# Fitting a three-helix minibinder to a Sutterella PEGA domain protein

The surface this binder covered had two parts. One was a set of strands and a nearby loop, offering exposed backbone, tyrosines and a few charges. The other was a helix followed by a long loop rich in phenylalanine and tryptophan. Both belong to a PEGA domain-containing protein from Sutterella, and the sequence here may be just one domain of it.

Target: MRRSAKFTVLGVLGTVLLLSGCTTYVSVASDPEGAVITSADGSETYGRAPVTIEYDRDTLEANLGKVPGFVATWPSGAKAATEAPYVVRDFKYGAQIELQRPADAPGLEEDLRFALEQAQERAKRAEADRRRLQLYYQGGWMHGPFFGPGFWYFP

Starting binder, 69 residues: GPERVLRRLFNRKVNEYAGEGGARAVLKRVFYAVADEYLREHPEEKESFPAFFRRVFRELAREYEAEQQ

Modelled complex:
């Protein structure tokens, strides 16, 4: 939209914020689930797996897909890591990484119990989200003339 | 613009659901997840959303299926 000339300050700020390039996503999961994910160089903490990490596509392409790598740390202190640097090969749809807990690390029962708790919390949220979506879309607009029954019936 | 926002959400959800079945199964999950998140962040667009979403999502979905052959 190029109507910013009338409100130069607001238009400039809005234009700058909206000129970001495409984003490449990397999802990092852990098995058992719930490990904390950090960058391998220690500079970033991404949160408890599963997490989705954003990269500016142009910057990632210019760096040949290289990112610092990822470390998973379970509640027991067990750790696993990717290669560092990690190379993202698909700039459009990104990468999906699953970090496996070392089988022989101590504290497996603790980590499995924690993972069960995380899975139970995720199931509760998914059920609540379905109920909210059902209520939000009761008007039938997703089943009306815009989407019709034929929208999804293709080979 | 709003089409870029929808593409960004689409690509994020495809990434998050990738590997959960074939392209068709992924797209069915992505459909609702993108619609839900977009409308949560843009509730004022509820009335105009169906036509916009159908047009743009259909293009993104066709592109995805073609690339997954």
């Amino acid at each position: 939209m190029r109507r910013s000339a009338k409100f130069t300050v607001l238009g400039v700020l809005g234009t700058v914020l909206l000129l970001s390039g495409c984003t490449t996503y990397v999802s990092v999961a852990s098995d058992p689930e719930g490990a904390v994910i950090t960058s391998a160089d220690g500079s970033e903490t991404y949160g408890r797996a599963p997490v989705t990490i954003e990269y500016d596509r142009d910057t990632l392409e210019a760096n040949l897909g290289k990112v610092p790598g990822f470390v998973a740390t379970w509640p027991s202190g067990a750790k696993a890591a990717t290669e560092a640097p990690y190379v993202v090969r698909d700039f459009k749809y990104g990468a999906q990484i699953e970090l496996q807990r070392p089988a022989d690390a101590p504290g497996l029962e603790e980590d499995l119990r924690f993972a069960l708790e995380q899975a139970q919390e995720r199931a509760k949220r998914a059920e609540a989200d379905r109920r909210r979506l059902q209520l939000y879309y009761q008007g039938g607009w997703m089943h009306g003339p815009f989407f019709g029954p034929g929208f999804w019936y293709f080979p | 613009g709003p089409e870029r926002v929808l593409r960004r959400l689409f690509n994020r959800k495809v990434n998050e659901y990738a590997g959960e079945g074939g392209a068709r199964a992924v797209l069915k999950r992505v459909f609702y997840a993108v619609a839900d998140e977009y409308l949560r962040e843009h509730p004022e667009e509820k009335e105009s959303f169906p036509a916009f979403f159908r047009r743009v999502f259909r293009e993104l979905a066709r592109e995805y299926e073609a690339e997954q052959q």

The binder's first helix lay along the strands, its second and third met the aromatic loop, and the end of the third reached back to the loop beside the strands. Every structure and binding verdict here came from computer modelling, and none was measured. At each step, a script changed the best design so far, and the variant was compared with that design.

## Step 1: Arg8Lys and Asp36Asn

Arg8, in binder helix 1, lay against the target's Tyr25, hydrogen-bonded to it and formed a salt bridge with Glu54. Asp36, in helix 2, paired with target Arg132 and touched Leu133. The variant was a better predicted binder, and both changes were kept.

Lys8 held only the Tyr25 contact, and Asn36 just grazed Leu133 and Tyr137. Elsewhere, binder Arg58 gained a hydrogen bond to the backbone of target Phe154. That may have helped, but the lost salt bridges make the gain hard to explain.

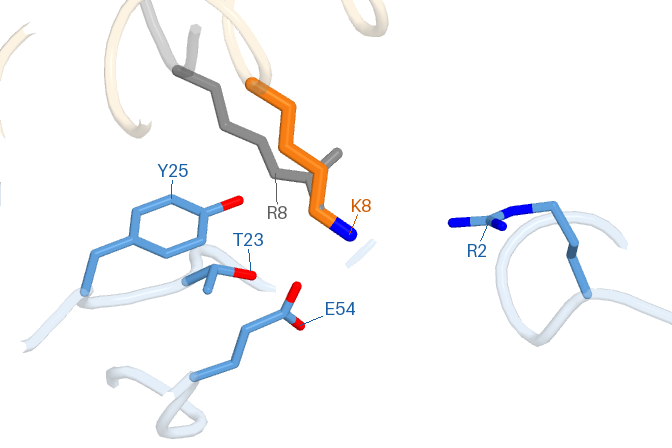
Arg8Lys near target Tyr25 and Glu54, with the old side chain gray, the new one orange and target residues blue. These views use one predicted model apiece and draw its polar contacts as dashes; some don't hold up in repeat predictions, and the text doesn't count them.

## Step 2: Asn15Leu

Asn15, in binder helix 1, rested on target Tyr25 and hydrogen-bonded to the backbone of Tyr25, Ser27, Tyr93 and Ala95, as well as to the Ser27 side chain. With leucine there, the design was far less likely to bind, by the model.

No reliable pose emerged. Leucine is about the size of asparagine but lacks its amide, so it probably left those backbone groups without a partner.

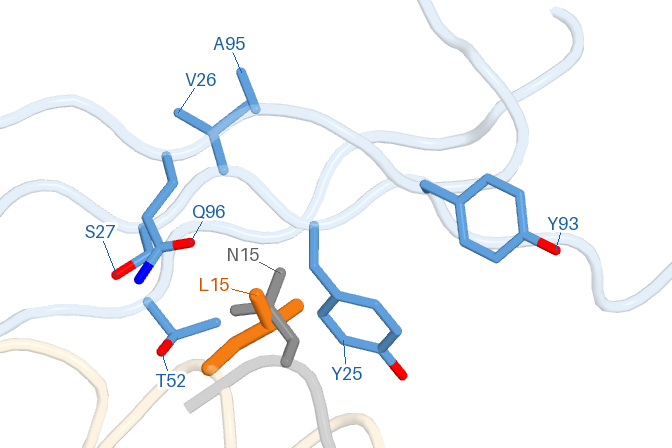
Asn15Leu among target Tyr25, Ser27, Tyr93 and Ala95.

## Step 3: Phe31Met and Ala61Val

Binder Phe31, in helix 2, nestled among the target's Met142, Phe146, Phe147 and Phe151, while Ala61, in helix 3, only brushed Trp152. The calculation strongly disfavored the pair.

The binder could not be placed with confidence. Flexible methionine may have filled the aromatic cluster poorly, or branched valine may have disturbed the helix.

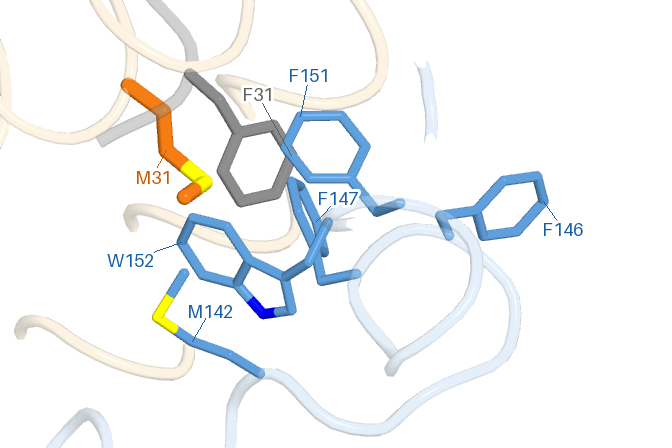
Phe31Met beside target Met142, Phe146, Phe147 and Phe151.

## Step 4: Ala61Arg

Binder Ala61, at the edge of target Trp152, was now changed alone. Arginine was predicted to be very harmful.

Its complex was too uncertain to read. Together with the valine variant, this suggested a position with little spare room.

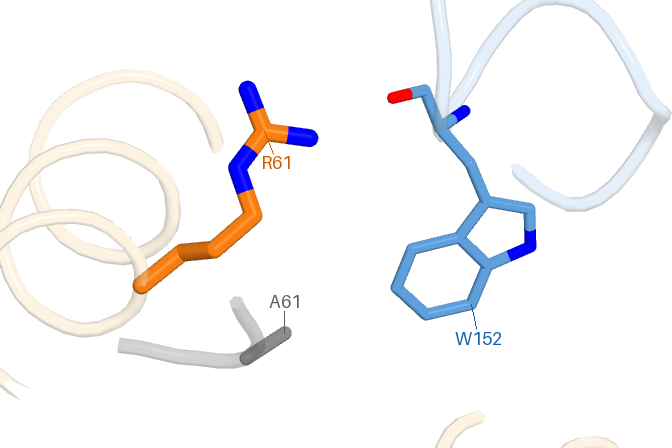
Ala61Arg near target Trp152, with the variant laid onto the earlier pose.

## Step 5: Arg4Gln and Arg24Asn

Arg4, near the start of binder helix 1, touched target Leu17, and Arg24, in helix 2, leaned on Trp152. The modelled interface deteriorated.

Neither replacement kept a steady contact. Binder Lys28 reached target Phe154, but Phe57 lost target Phe151 and Arg58 lost its bond to Phe154. Shortening residue 24 may have loosened the hold on the aromatic loop, though its effect was not isolated.

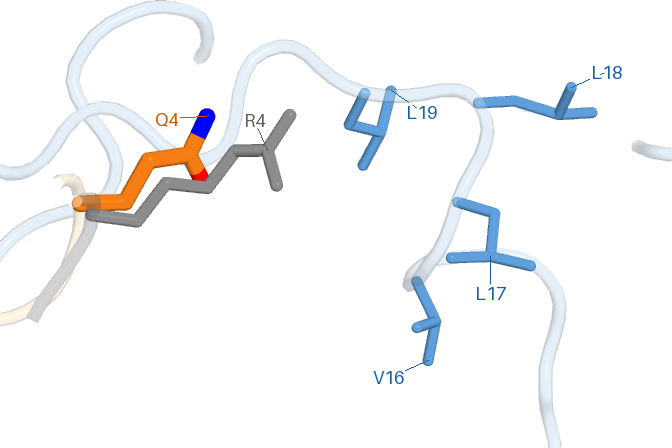
Arg4Gln beside target Val16, Leu17, Leu18 and Leu19.

## Step 6: Asn15Asp and Arg58Leu

Binder Asn15 held the backbone around target Tyr25 and Tyr93. Arg58, in helix 3, lay along target Phe151, Phe154 and Pro155 and bonded to the backbone of both phenylalanines. Replacing them gave a much poorer predicted binder.

There was no trustworthy pose. Neither new side chain can donate hydrogen bonds as the old ones did, so either could have been responsible.

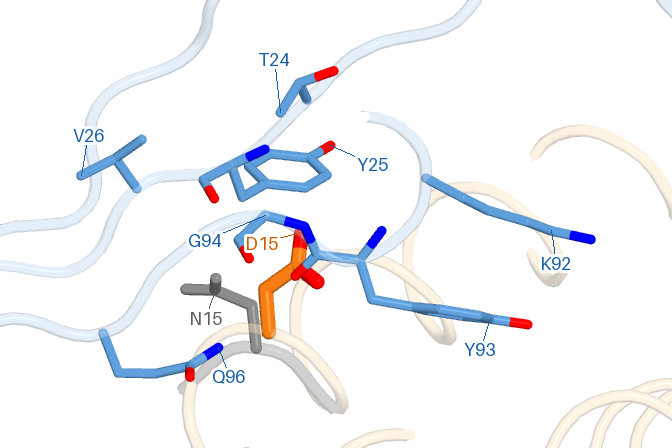
Asn15Asp near target Tyr25, Tyr93 and Gln96, with the variant laid onto the earlier pose.

## Step 7: Arg54Met and Arg58Ala

Both arginines reached from binder helix 3 to the aromatic loop, Arg54 to target Phe146 and Arg58 to Phe151, Phe154 and Pro155. The calculation disfavored their replacement.

The binder shifted, putting Met54 against target Trp141 and Phe147, and Ala58 against Phe146. Binder Arg24 and Leu27 lost Trp152, while Lys28 took over a backbone bond to Phe154. The new contacts apparently did not repay the old.

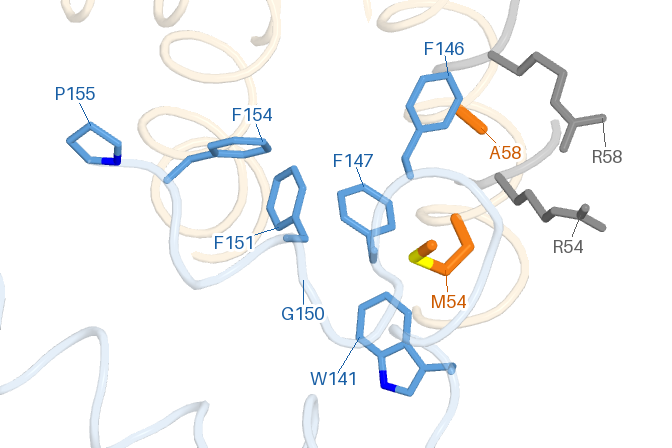
Arg54Met and Arg58Ala with target Trp141, Phe146, Phe147, Phe151 and Phe154.

## Step 8: Phe53Leu

Phe53, in binder helix 3, touched target Trp141. By the model, leucine made the design less likely to bind.

Leu53 had no lasting target contact, and binder Lys8, Glu16 and Phe31 lost contacts with target Tyr25, Thr52 and Phe151, respectively. Such scattered losses suggested that the ring helped support the binder's own helices.

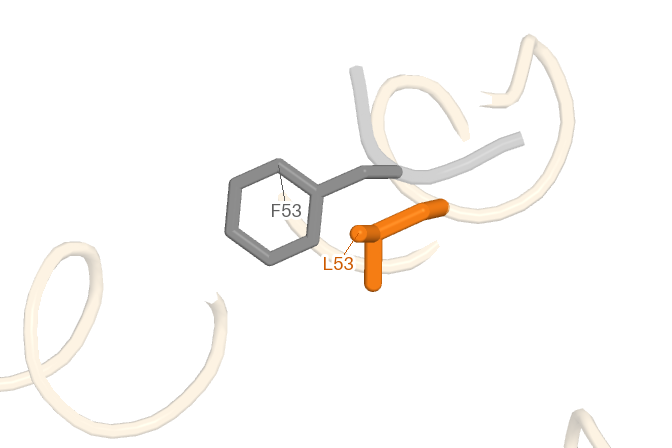
Phe53Leu, with the old binder laid onto the new pose and no target residue close enough to draw.

## Step 9: Arg4Phe

Binder Arg4, which lay against target Leu17, became phenylalanine. The predicted harm was large.

The model found no convincing placement. An aromatic ring might seem a natural neighbor for leucine, and the old contact did not explain the result.

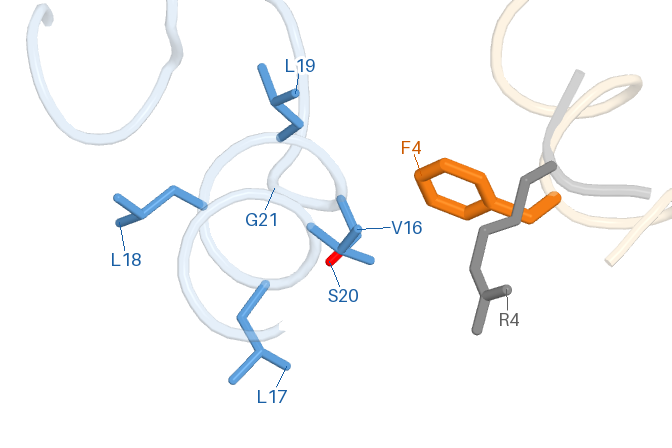
Arg4Phe along the target stretch from Val16 to Gly21.

## Step 10: Asn15Arg and Lys46Arg

Binder Asn15 sat in its network of backbone bonds. Lys46, in helix 3, rested on target Tyr136 and bonded to it through its own backbone. The modelled interface deteriorated sharply.

No dependable pose remained. Lys46Arg is chemically mild, whereas arginine is probably too long for the asparagine's site. Position 15 was thus the likelier cause, though the pairing left this unproven.

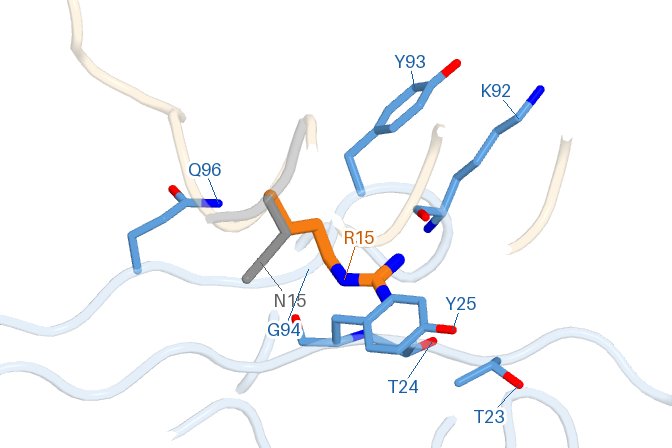
Asn15Arg near target Tyr25, Tyr93 and Gln96, with the variant laid onto the earlier pose.

## Step 11: Arg4Trp and Arg12Tyr

In binder helix 1, Arg4 touched target Leu17, while Arg12 lay across Tyr25 and Thr52 and formed a salt bridge with Glu54. This variant was far less likely to bind, by the model.

Its position on the target was unresolved. Tryptophan may have repeated the trouble with phenylalanine at position 4, and tyrosine could not supply a charge for Glu54.

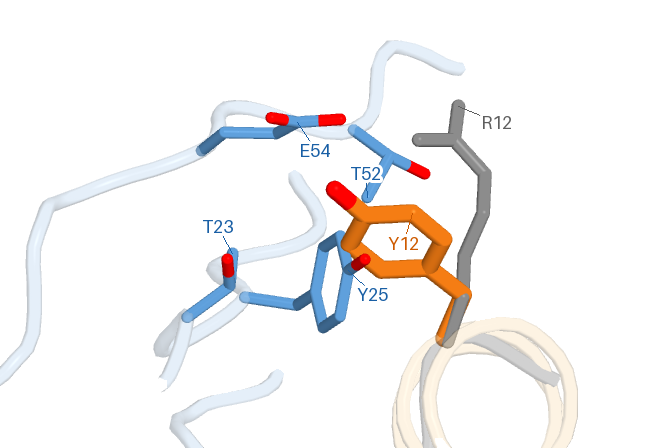
Arg12Tyr near target Tyr25, Thr52 and Glu54, with the variant laid onto the earlier pose.

## Step 12: Tyr32Ile and Arg62Asp

Binder Tyr32, in helix 2, met target Met142, and Arg62, in helix 3, skimmed Phe154. The result was a poorer predicted binder.

The pose moved, Ile32 turned to target Leu133 and Trp152, and Asp62 made no steady contact. As in step 7, binder Lys28 gained backbone bonds while Arg24 and Leu27 lost Trp152, hinting that this arrangement suited the loop less well.

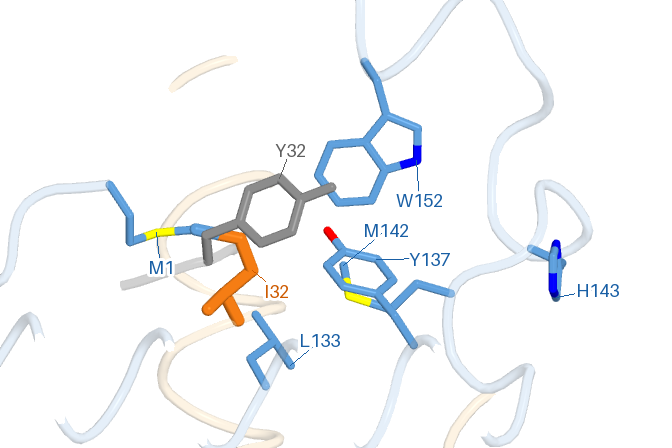
Tyr32Ile with target Leu133, Met142 and Trp152.

## Step 13: Tyr32Gly

This change removed the whole side chain of binder Tyr32, the neighbor of target Met142. It was heavily disfavored by the calculation.

No credible pose was found. Glycine offers no hydrophobic surface and tends to destabilize helices, and both effects may have contributed.

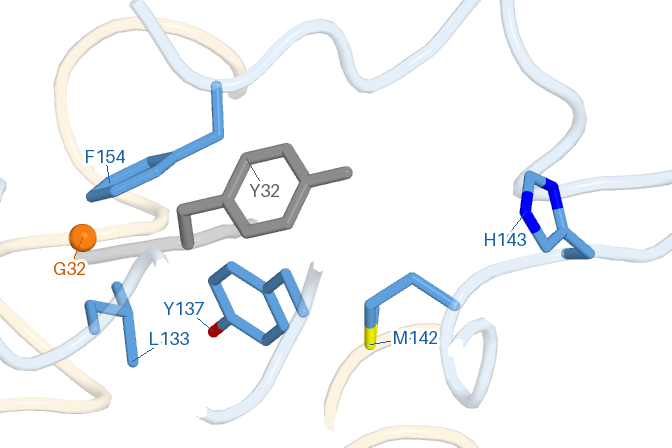
Tyr32Gly near target Leu133, Tyr137 and Met142.

## Step 14: Glu65Ser

Glu65, late in binder helix 3, made only glancing contact with target Trp152. Serine was predicted to be harmful.

Ser65 had no steady partner. Binder Phe31 gained Trp152, but Arg58 lost its backbone bond to target Phe154. Serine favors helices less than glutamate does, so the cost may have been indirect.

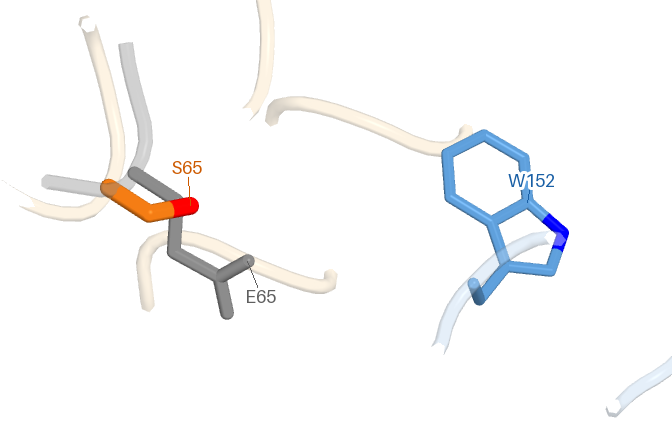
Glu65Ser near target Trp152.

## Step 15: Arg4Glu and Asn11Tyr

In binder helix 1, Arg4 touched target Leu17 and Asn11 touched Tyr25. The modelled interface improved, and this became the best design so far.

Tyr11 kept Tyr25 and also reached target Lys92 and Tyr93, while Glu4 just brushed Ser20. Binder Arg62 settled against target Phe154 as Arg58 lost its backbone bond there. A ring spanning strand and loop was a plausible source of the gain, though glutamate, which suits the start of a helix, may also have helped.

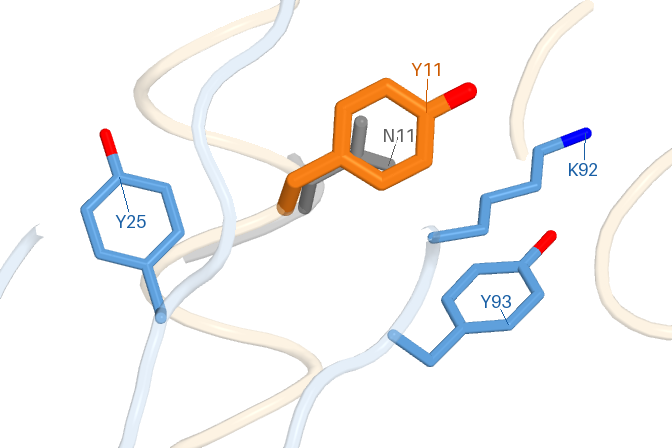
Asn11Tyr with target Tyr25, Lys92 and Tyr93.

## Step 16: Phe53Thr and Arg58Asp

By now binder Phe53 had no steady target contact, and Arg58 rested on target Phe154. Changing both produced a far poorer predicted binder.

The pose shifted. Thr53 stayed clear of the target, and Asp58 only grazed Pro145, Phe146 and Phe147. Binder Leu27, Arg54 and Arg62 lost aromatic partners. Threonine may have weakened the binder's core, and a short acid was probably a poor match for this loop.

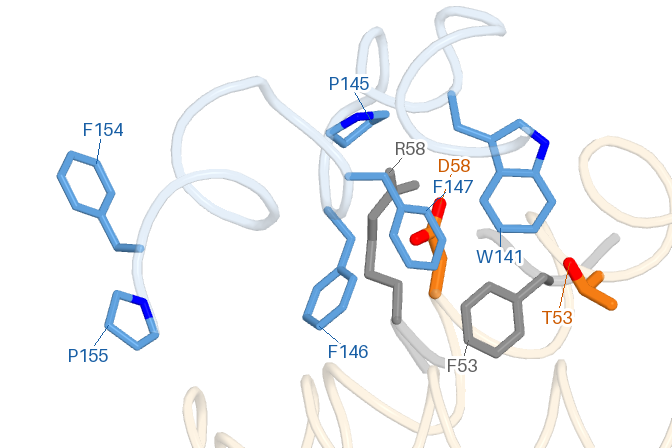
Arg58Asp and Phe53Thr with target Pro145, Phe146, Phe147 and Phe154.

## Step 17: Arg12Tyr and Lys46Phe

Binder Arg12 still paired with target Glu54 while covering Tyr25 and Thr52, and Lys46 lay against Tyr136. The calculation strongly disfavored the two aromatic replacements.

Tyr12 kept Tyr25 and Thr52, and Phe46 added target Trp141 to its Tyr136 contact. However, the salt bridge vanished and binder Glu16 lost its hydrogen bond to Thr52. Those polar losses may have outweighed the extra packing.

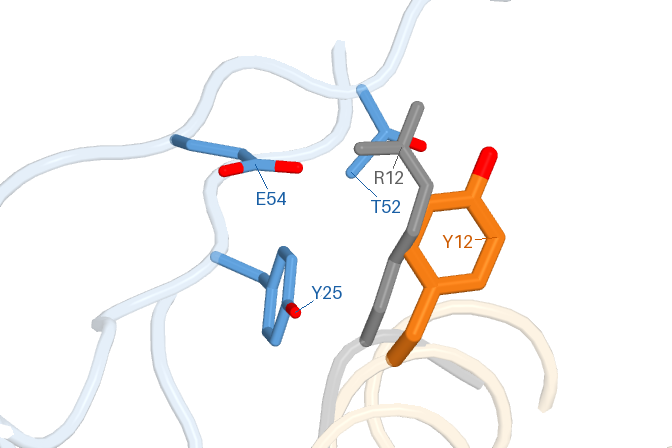
Arg12Tyr with target Tyr25, Thr52 and Glu54.

## Step 18: Glu67Asp

Glu67, at the end of binder helix 3, lay against target Lys92 and Tyr93, with a salt bridge to the first and a hydrogen bond to the second. Aspartate made the design more likely to bind, by the model, and was carried forward.

Asp67 kept both polar bonds, giving up only the packing against Lys92, and binder Arg40 gained contact with target Arg132. The shorter side chain may have made the same bonds with less flexibility to lose.

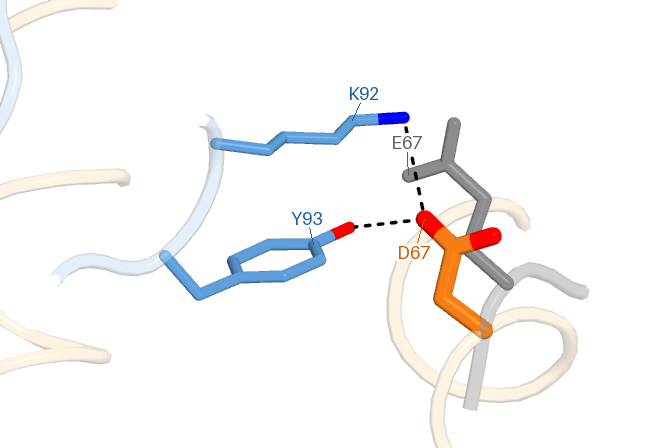
Glu67Asp beside target Lys92 and Tyr93.

## Step 19: Arg58Phe and Gln68Ser

Binder Arg58 lay along target Phe151 and Phe154 and bonded to the backbone of Phe154 and Pro155, while Gln68 lightly touched Tyr93. The modelled interface deteriorated.

Phe58 met only Pro155, and Ser68 had no steady contact. Binder Phe31 and Arg54 gained aromatic neighbors, but Arg40 lost target Arg132. A ring probably could not replace arginine's mix of reach and hydrogen bonding.

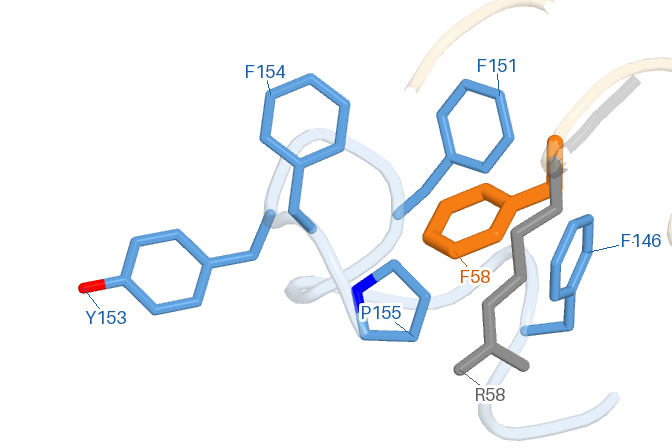
Arg58Phe with target Phe151, Phe154 and Pro155.

## What this target wants

The best design overall came from step 18 and carried Arg4Glu, Arg8Lys, Asn11Tyr, Asp36Asn and Glu67Asp. It was a far better predicted binder than the start, with a confidently modelled interface.

Final binder: GPEEVLRKLFYRKVNEYAGEGGARAVLKRVFYAVANEYLREHPEEKESFPAFFRRVFRELAREYEADQQ

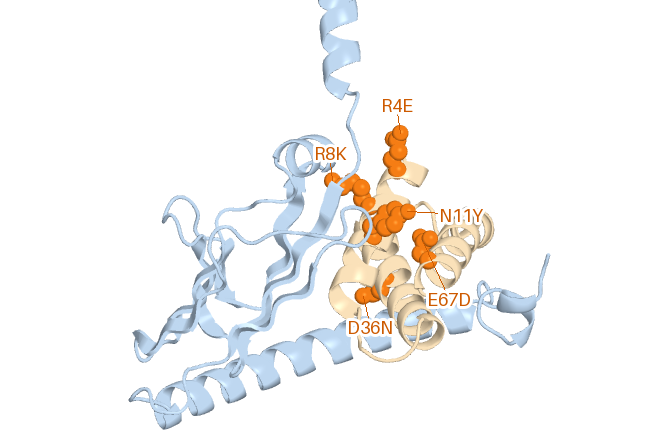
The whole final complex, with the target pale blue, the binder pale orange and side chains that differ from the start as orange spheres.

Along the strands, the predictions favor precise polar contacts. Binder position 15 suited asparagine, whose compact amide bonded to the target's backbone. Lys8 and Arg12 both paired with target Glu54 in the final model, Glu16 bonded to Thr52, and Tyr11 spanned Tyr25, Lys92 and Tyr93. Acids at binder positions 63 and 67 complemented Lys92, with aspartate preferred over glutamate at 67.

At the aromatic loop, the predictions favor rings and long side chains. Binder Phe31, Tyr32, Phe49 and Phe57 met the cluster around target Trp141, Phe147 and Phe151, while Arg24, Arg54 and Arg58 lay against its aromatics. Arg58 also bonded to the backbone, and every variant that replaced it fared worse, although each carried a second change.

The single changes argue against leucine at binder positions 15 and 53, phenylalanine at 4, glycine at 32, arginine at 61 and serine at 65. Paired changes also cast doubt on tyrosine at 12. Several of these positions had little contact with the target, so the predictions favor protecting the binder's helices as well as its interface.